# An antibody Fv at the surface of protein S100

The starting design was an antibody Fv set against the helices and an adjoining loop of its target, protein S100.

Target sequence: MSGKMSDTQKAMAMLIATFHKYSGKEGDKLTLSKGELKELLTAEMSDVFGKTTDKASLDNIFKDLDANADGSVDFQEYITLIACITMLCNEFFQKGK

Starting design: VH: EVQLLESGGGLVRPGGSLRLSCAASEFTDILLIMVWVRQAPGKGLEWVSAILVRLGITYYADSVKSRFTISRDNSKNTLYLQMNSLRAEDTAVYYCARTNWLRPSKIDLWGRGTLVTVSS VL: QSVLTQPPSVSAAPGQKVAVSCSGSSSNIGRSAVSWYQQLPGTAPKLLIYDNNKRPSGIPDRFSGSKSGTSATLGITGLQTGDEADYYCGTTDKIKKTYVFGGGTRLTVL

A model of the two together, with the target as the first chain:
């Protein structure tokens, strides 16, 4: 990645780096535990959760992550979650017009 | 109370087609997954298909891949299963059901089912 | 030929207890939470246990679940004639990205 990166390329690089920052803390470094995912969302996206009109849907994500459920989230699943949240935020932006 | 209501079942000959519908009261969960599960007479539960409703990402059991298509209409809160090239072994009660992307093993709401009979 | 293996049937007298086993693999039960479903005769399945051992609202505490390694167990105590049903375990396969069920266990209360 030499030269200037577009804003989209920068965003992609930051999403990749963020995943590995939290997945590299313990256990399988190629997946996020539910605890690591909760830590990621809390540290990186807490102000998004406070600014949408669909706060209940986002609060439900944290309730599901607080469960003592097995499972881990690979990179594809992480990007899927980010996409869902991004679409929700975009809908909020459109209503604000 | 939230409910799921299937329709569109019936009798069809082998090689025929049917489209099942499932009316839901809401599709507002951003991580909502809808599933189709079938149960042949006297047999166990068999997963058929799933869709992550927000993004339209679909999944299929190998037994129905290429013949069945799951889809949804978010404006109508309706899930569909288009079934083509039907075979006798597709005879079953078809349930629509609900789960969530973060807890996909928790299928917490089931419809009453609709019977599909494929017979010559 | 179900992906998860359950005994075809179990039975016990009213008031007694039973256990229903569910055997899978490292790609499903070993990595994913297990749920149990009750199907009373002529009805749709209903969620009975989720996240291995948790009960939805309205499910009495005589129903319990556990998981160890690649196996899960449904426990039912204080059996009642109304518990006569088919019971299914279910989970996801994290490698195949599929949903998988056991073949079902028919409980008879004698």
């Amino acid at each position: 990645m030499s030269g200037k990166m577009s804003d989209t390329q920068k965003a992609m690089a930051m999403l990749i780096a963020t995943f590995h920052k939290y997945s590299g803390k313990e256990g399988d470094k190629l997946t996020l535990s539910k605890g690591e995912l909760k830590e990621l969302l809390t540290a990186e996206m807490s102000d998004v959760f406070g600014k949408t009109t669909d706060k209940a849907s986002l609060d439900n994500i944290f309730k599901d992550l607080d469960a003592n459920a097995d499972g881990s989230v690979d990179f594809q699943e992480y990007i899927t979650l980010i996409a869902c949240i991004t679409m929700l935020c975009n809908e909020f932006f459109q209503k604000g017009k | 109370e939230v409910q799921l209501l299937e329709s569109g079942g019936g009798l069809v000959r082998p090689g025929g087609s049917l489209r099942l519908s499932c009316a839901a009261s809401e599709f507002t969960d951003i991580l909502l997954i809808m599933v189709w599960v079938r149960q042949a007479p006297g047999k166990g539960l068999e997963w058929v298909s799933a869709i992550l409703v927000r993004l339209g990402i679909t999944y299929y059991a190998d037994s129905v891949k290429s013949r069945f298509t799951i889809s949804r209409d978010n404006s109508k809160n309706t899930l569909y299963l288009q079934m083509n090239s039907l075979r006798a072994e597709d005879t079953a009660v078809y349930y629509c059901a609900r789960t969530n992307w973060l807890r996909p093993s928790k299928i917490d709401l089931w419809g009453r089912g609709t019977l599909v009979t494929v017979s010559s | 030929q179900s992906v998860l293996t359950q005994p075809p049937s179990v039975s016990a007298a009213p008031g007694q207890k039973v256990a229903v086993s569910c055997s899978g693999s490292s790609s499903n039960i070993g990595r994913s939470a297990v749920s149990w479903y009750q199907q009373l005769p002529g009805t749709a399945p209903k969620l009975l246990i989720y996240d291995n051992n948790k009960r939805p609202s309205g499910i009495p505490d005589r129903f319990s679940g556990s998981k160890s390694g690649t196996s899960a167990t449904l426990g039912i105590t204080g059996l009642q004639t109304g518990d006569e049903a088919d019971y299914y375990c279910g989970t996801t396969d994290k490698i195949k990205k599929t949903y998988v069920f056991g073949g079902g266990t028919r409980l008879t209360v004698l």

Residues are numbered sequentially along each chain, not by an antibody scheme. All structures and changes in binding described here were computed, and none was observed experimentally.

VH covered the helices, with I30, L31 and L55 on a largely nonpolar patch formed by target I61, L81, A83, C84, M87 and L88. Its CDR-H3 lay across target D64, L65, E77 and T80, while VL offered lysines to target D70, D74 and E77. Each trial mutated the baseline, the best design up to that point.

## Trial 1. VH 101

Mutating W to F at VH position 101 was predicted to strengthen binding. The CDR-H3 tryptophan had rested against target E77, T80 and L81, and phenylalanine kept E77 and T80. Losing L81 does not explain a gain, although the smaller ring may have fitted more easily. F101 entered the baseline.

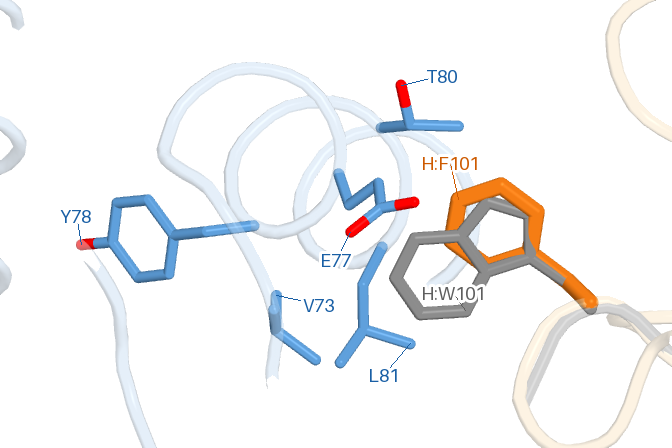
W to F at VH 101 near target E77, T80 and L81, with the old side chain gray, the new one orange and target residues blue. Dashes in these pictures mark polar contacts in a single prediction; only those that persist from model to model count as bonds in the text.

## Trial 2. VH 54

With R to D at VH position 54, predicted binding was far weaker. This CDR-H2 arginine had touched target C84 and formed a salt bridge with E91. The variant could not be placed reliably, plausibly because aspartate brought a negative charge toward that glutamate. Arginine was retained.

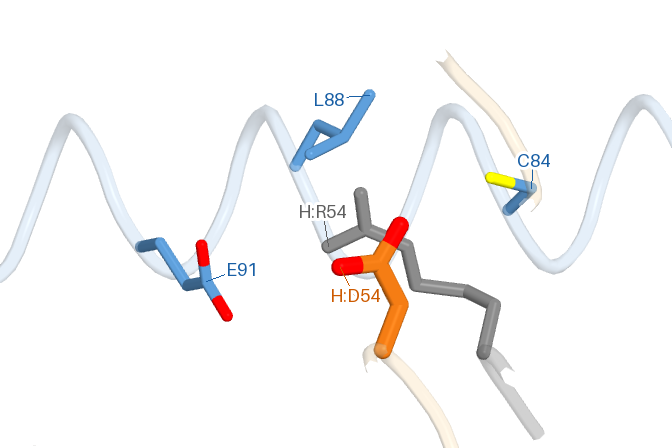
R to D at VH 54, with target C84, L88 and E91.

## Trial 3. VH 100 and VL 33

N to Y at VH position 100, together with A to K at VL position 33, was computed to be unfavorable. Tyrosine lost the asparagine's faint contact with target D64, and lysine only grazed target N68 and D70. Elsewhere, VH D29 gained a hydrogen bond to target N60 and VH I30 reached C84, but the salt bridges from VH R103 to D64 and VL K67 to D70 disappeared. Those losses may have dominated, and neither mutation was kept.

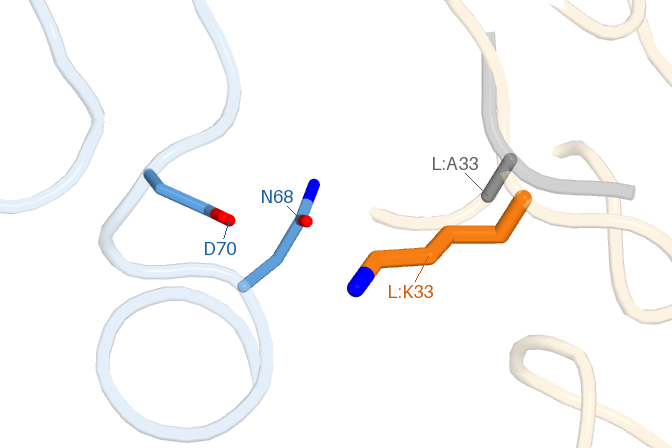
A to K at VL 33, with target N68 and D70.

## Trial 4. VH 101 and VL 32

A variant carrying F to Q at VH position 101 and S to T at VL position 32 was predicted to bind much worse. It had no dependable pose and was dropped. The serine had merely brushed target D70, so losing the ring against target E77 and T80 was the likelier cause, though this was not isolated.

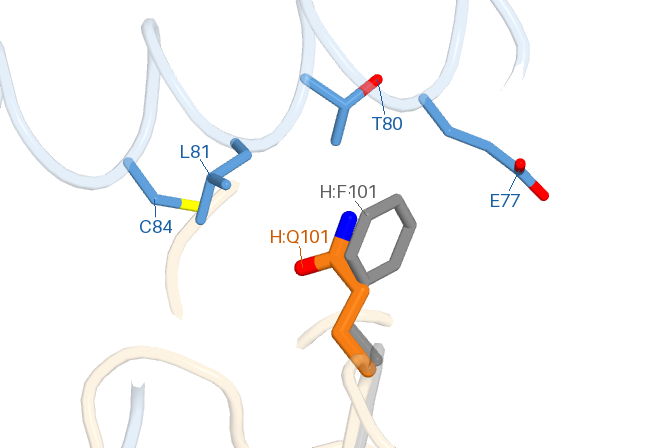
F to Q at VH 101, laid onto the earlier pose, with target E77, T80, L81 and C84.

## Trial 5. VH 100, VL 54 and VL 94

Combining N to R at VH position 100, K to W at VL position 54 and K to L at VL position 94 left predicted binding much weaker. The asparagine had hardly engaged target D64, but VL K54 had hydrogen-bonded to the target A67 backbone and VL K94 had paired with E77. Nonpolar replacements were poorly suited to those roles. With no reliable pose to separate the effects, all three were discarded.

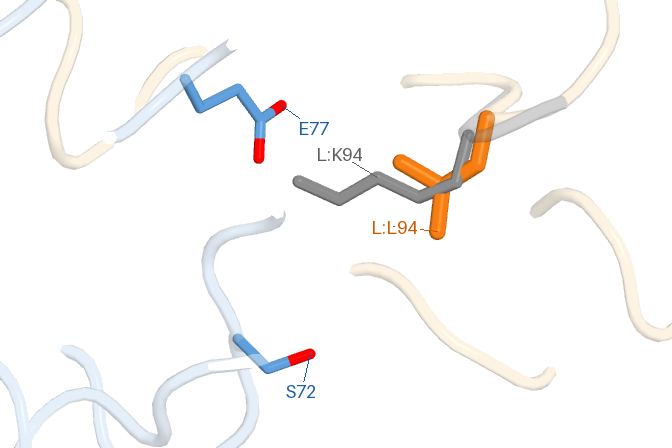
K to L at VL 94, laid onto the earlier pose, with target S72 and E77.

## Trial 6. VH 57 and 100

With I to N at VH position 57 and N to R at VH position 100, the Fv was predicted to bind more tightly. Position 57 stayed marginal beside target T80. Arginine, however, lay along target N60 and D64, hydrogen-bonding to the N60 backbone and forming a salt bridge with D64. Its reach and charge probably supplied the gain, which would point to the VL mutations as the problem in trial 5. Both mutations were carried forward.

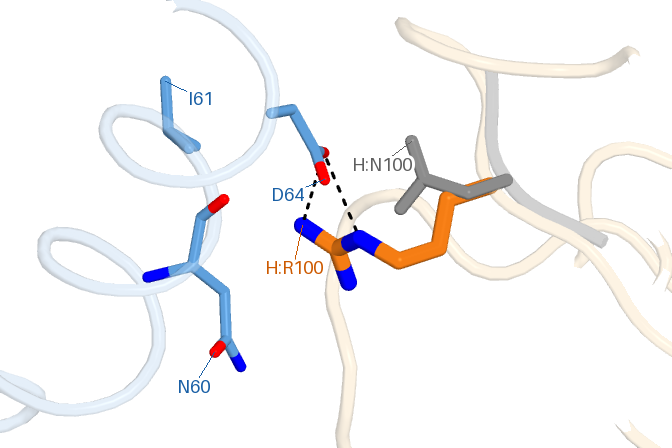
N to R at VH 100, with target N60, I61 and D64.

## Trial 7. VH 31, VH 55 and VL 31

L to Y at VH position 31, L to I at VH position 55 and R to T at VL position 31 were together computed to be strongly unfavorable. VH L31 had nestled against target I61, L81 and C84, and VH L55 against A83, C84 and M87, while the VL arginine only skimmed D70 and G71. Added bulk or altered branching may have spoiled the nonpolar fit, but the pose was too uncertain to tell. The baseline stood.

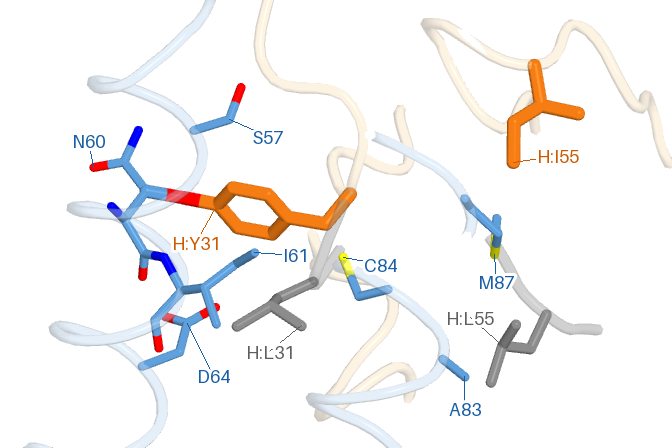
L to Y at VH 31 and L to I at VH 55, with target I61, A83, C84 and M87.

## Trial 8. VH 100 and VL 94

Predicted binding was far weaker after R to G at VH position 100 and K to P at VL position 94. Glycine removed the side chain that had engaged target N60 and D64. The lysine had only grazed target S72 in this baseline, but proline could have distorted CDR-L3. No credible pose emerged, and both were rejected.

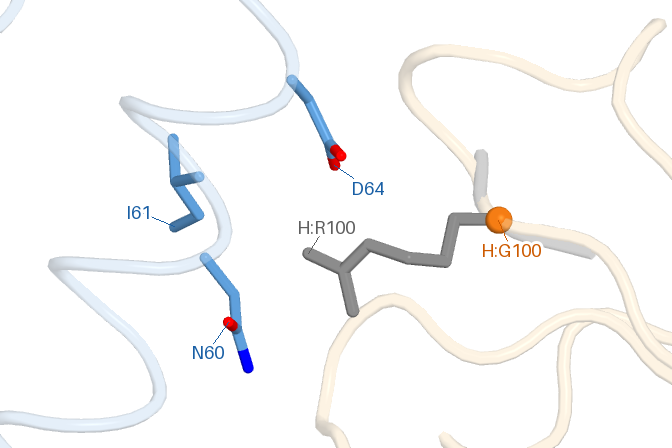
R to G at VH 100, laid onto the earlier pose, with target N60, I61 and D64.

## Trial 9. VH 30, 33 and 52

The Fv bearing I to L at VH position 30, I to T at VH position 33 and L to I at VH position 52 was predicted to bind better. I30 had touched target S57 and L88, whereas L30 spread across C84, I85 and L88 and made a backbone hydrogen bond to S57. Position 33 still lacked a steady contact, and position 52 remained peripheral to target T80 and C84.

VH R54 also gained a salt bridge to target D54, and VL K94 a hydrogen bond to the target S72 backbone, while the bridges from VH R103 to D64 and VL K97 to E77 lapsed. Leucine's fuller packing was a plausible, unisolated contributor. All three mutations joined the baseline.

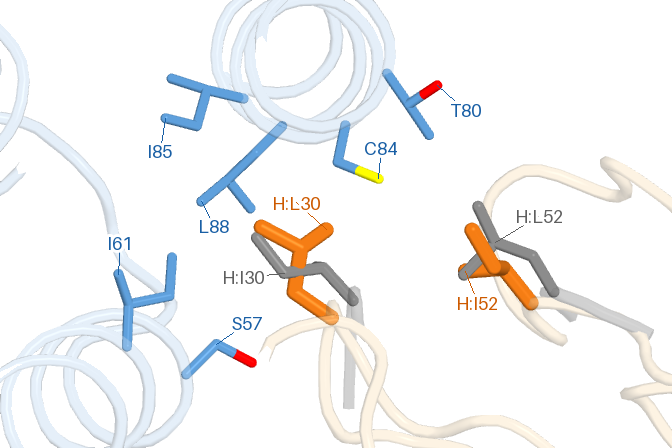
I to L at VH 30 and L to I at VH 52, with target S57, T80, C84, I85 and L88.

## Trial 10. VH 59 and 100

Y to N at VH position 59 with R to F at VH position 100 was computed to be highly unfavorable. Position 59 lost only a glancing contact with target T80. Phenylalanine scarcely met target D64 and could not replace the arginine's salt bridge, probably the greater cost. Neither was adopted.

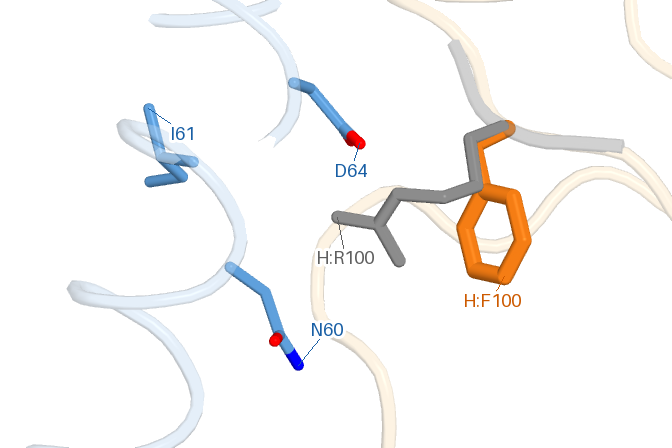
R to F at VH 100, with target N60, I61 and D64.

## Trial 11. VH 30 and VL 94

Reverting L to I at VH position 30 alongside K to T at VL position 94 gave weaker predicted binding. Isoleucine held target C84 and L88 but lost I85 and the S57 hydrogen bond. The short, neutral threonine lost both the bond to the target S72 backbone and the salt bridge to E77. Either could have mattered, and the baseline was unchanged.

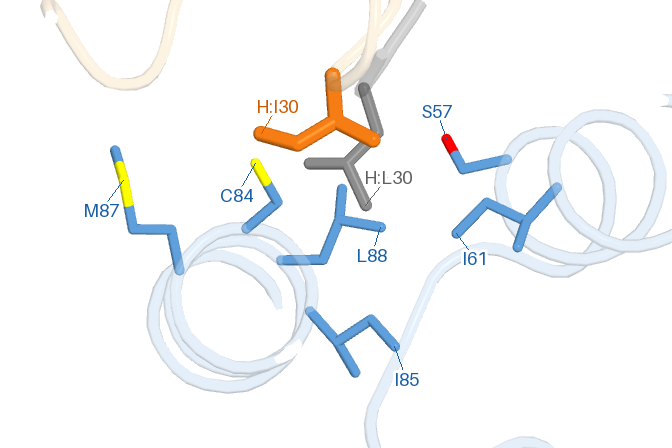
L to I at VH 30, with target S57, C84, I85 and L88.

## Trial 12. VL 94

With K to P at VL position 94 alone, the Fv was predicted to bind far more weakly, and no trustworthy pose remained. Proline could not reproduce the lysine's interactions with target S72 and E77, and may also have bent the loop. Lysine stayed, and this mutation alone might have accounted for trial 8.

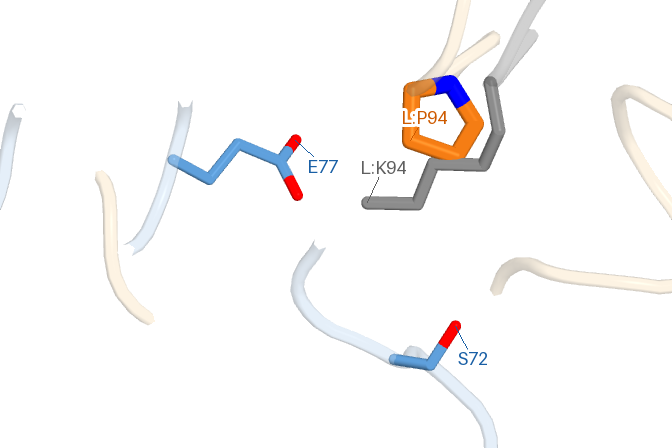
K to P at VL 94, laid onto the earlier pose, with target S72 and E77.

## Trial 13. VH 55, VH 102 and VL 31

L to M at VH position 55, L to Y at VH position 102 and R to K at VL position 31 yielded a design predicted to bind much worse. VH L55 had covered target A83, C84 and M87, and VH L102 had sat against D64 and L81, its backbone bonded to K34. The VL arginine was peripheral. Tyrosine may have crowded the site, but the unresolved pose left the cause open. None was retained.

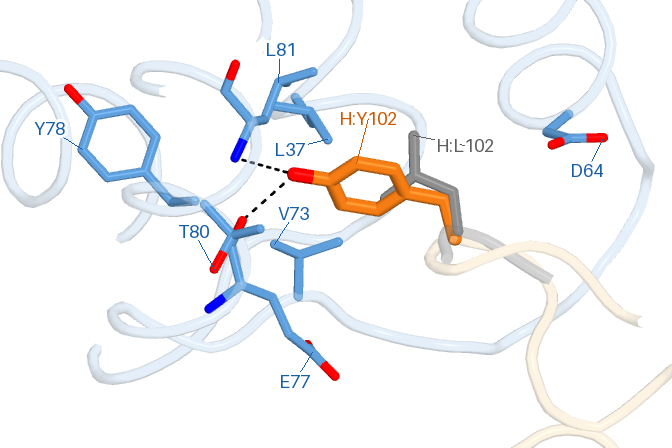
L to Y at VH 102, with target L37, D64, V73 and L81.

## Trial 14. VH 29, VH 100 and VL 32

Introducing D to F at VH position 29, R to Y at VH position 100 and S to Y at VL position 32 was computed to be very unfavorable. The rings displaced a hydrogen bond to target N60, a salt bridge to D64 and a faint contact with D70, respectively. They may have been too bulky for these polar sites. The variant lacked a reliable pose and was set aside.

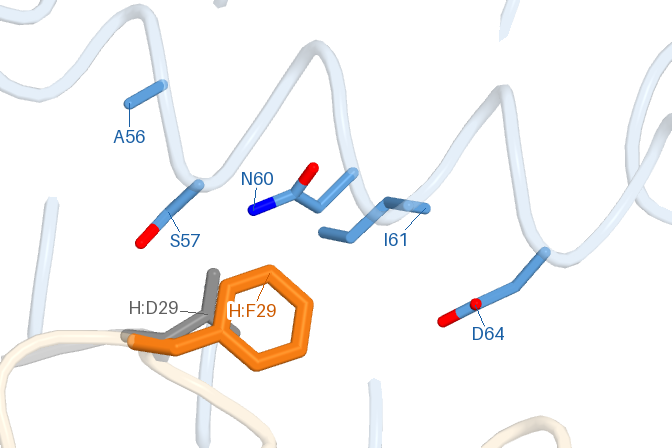
D to F at VH 29, laid onto the earlier pose, with target S57, N60 and D64.

## Trial 15. VH 103 and VL 52

After R to L at VH position 103 and N to T at VL position 52, predicted binding was much weaker. Leucine still touched target D64, trading A67 for N68, and threonine preserved the hydrogen bond to target D70. These modest changes did not explain so large a loss, although removing a positive charge near D64 may have contributed. Neither was kept.

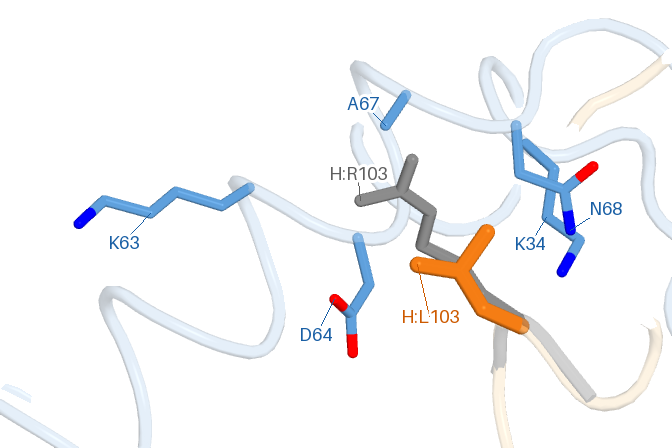
R to L at VH 103, with target D64, A67 and N68.

## The resulting design

The best design came from trial 9 and was predicted to bind far better than the start, with moderate confidence in its interface. It carried VH L30, T33, I52, N57, R100 and F101, with VL unchanged.

Final design: VH: EVQLLESGGGLVRPGGSLRLSCAASEFTDLLLTMVWVRQAPGKGLEWVSAIIVRLGNTYYADSVKSRFTISRDNSKNTLYLQMNSLRAEDTAVYYCARTRFLRPSKIDLWGRGTLVTVSS VL: QSVLTQPPSVSAAPGQKVAVSCSGSSSNIGRSAVSWYQQLPGTAPKLLIYDNNKRPSGIPDRFSGSKSGTSATLGITGLQTGDEADYYCGTTDKIKKTYVFGGGTRLTVL

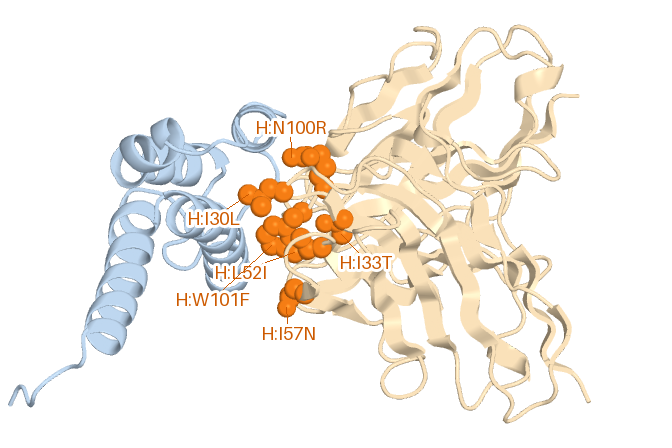
The final complex, with the target pale blue, the binder pale orange and side chains differing from the start as orange spheres.

## What the predictions favored

The predictions favored leucines at VH 30, 31, 55 and 102 on the nonpolar surface around target L81, C84 and L88, and phenylalanine at VH 101 against E77 and T80. Around these, they favored long, positive side chains facing target acids: VH R54 at D54 and E91, VH R100 and R103 near D64, and VL K94 at E77. VL K67 and K97 paired with target D70 and D74 but were never varied.

Aspartate at VH 54 and proline at VL 94 were the clearest things to avoid, since each alone sharply weakened predicted binding. Evidence from combined mutations also argued against aromatics or glycine at VH 100, glutamine at VH 101, tyrosine at VH 31 or 102, and neutral replacements for VH R103 or VL K94.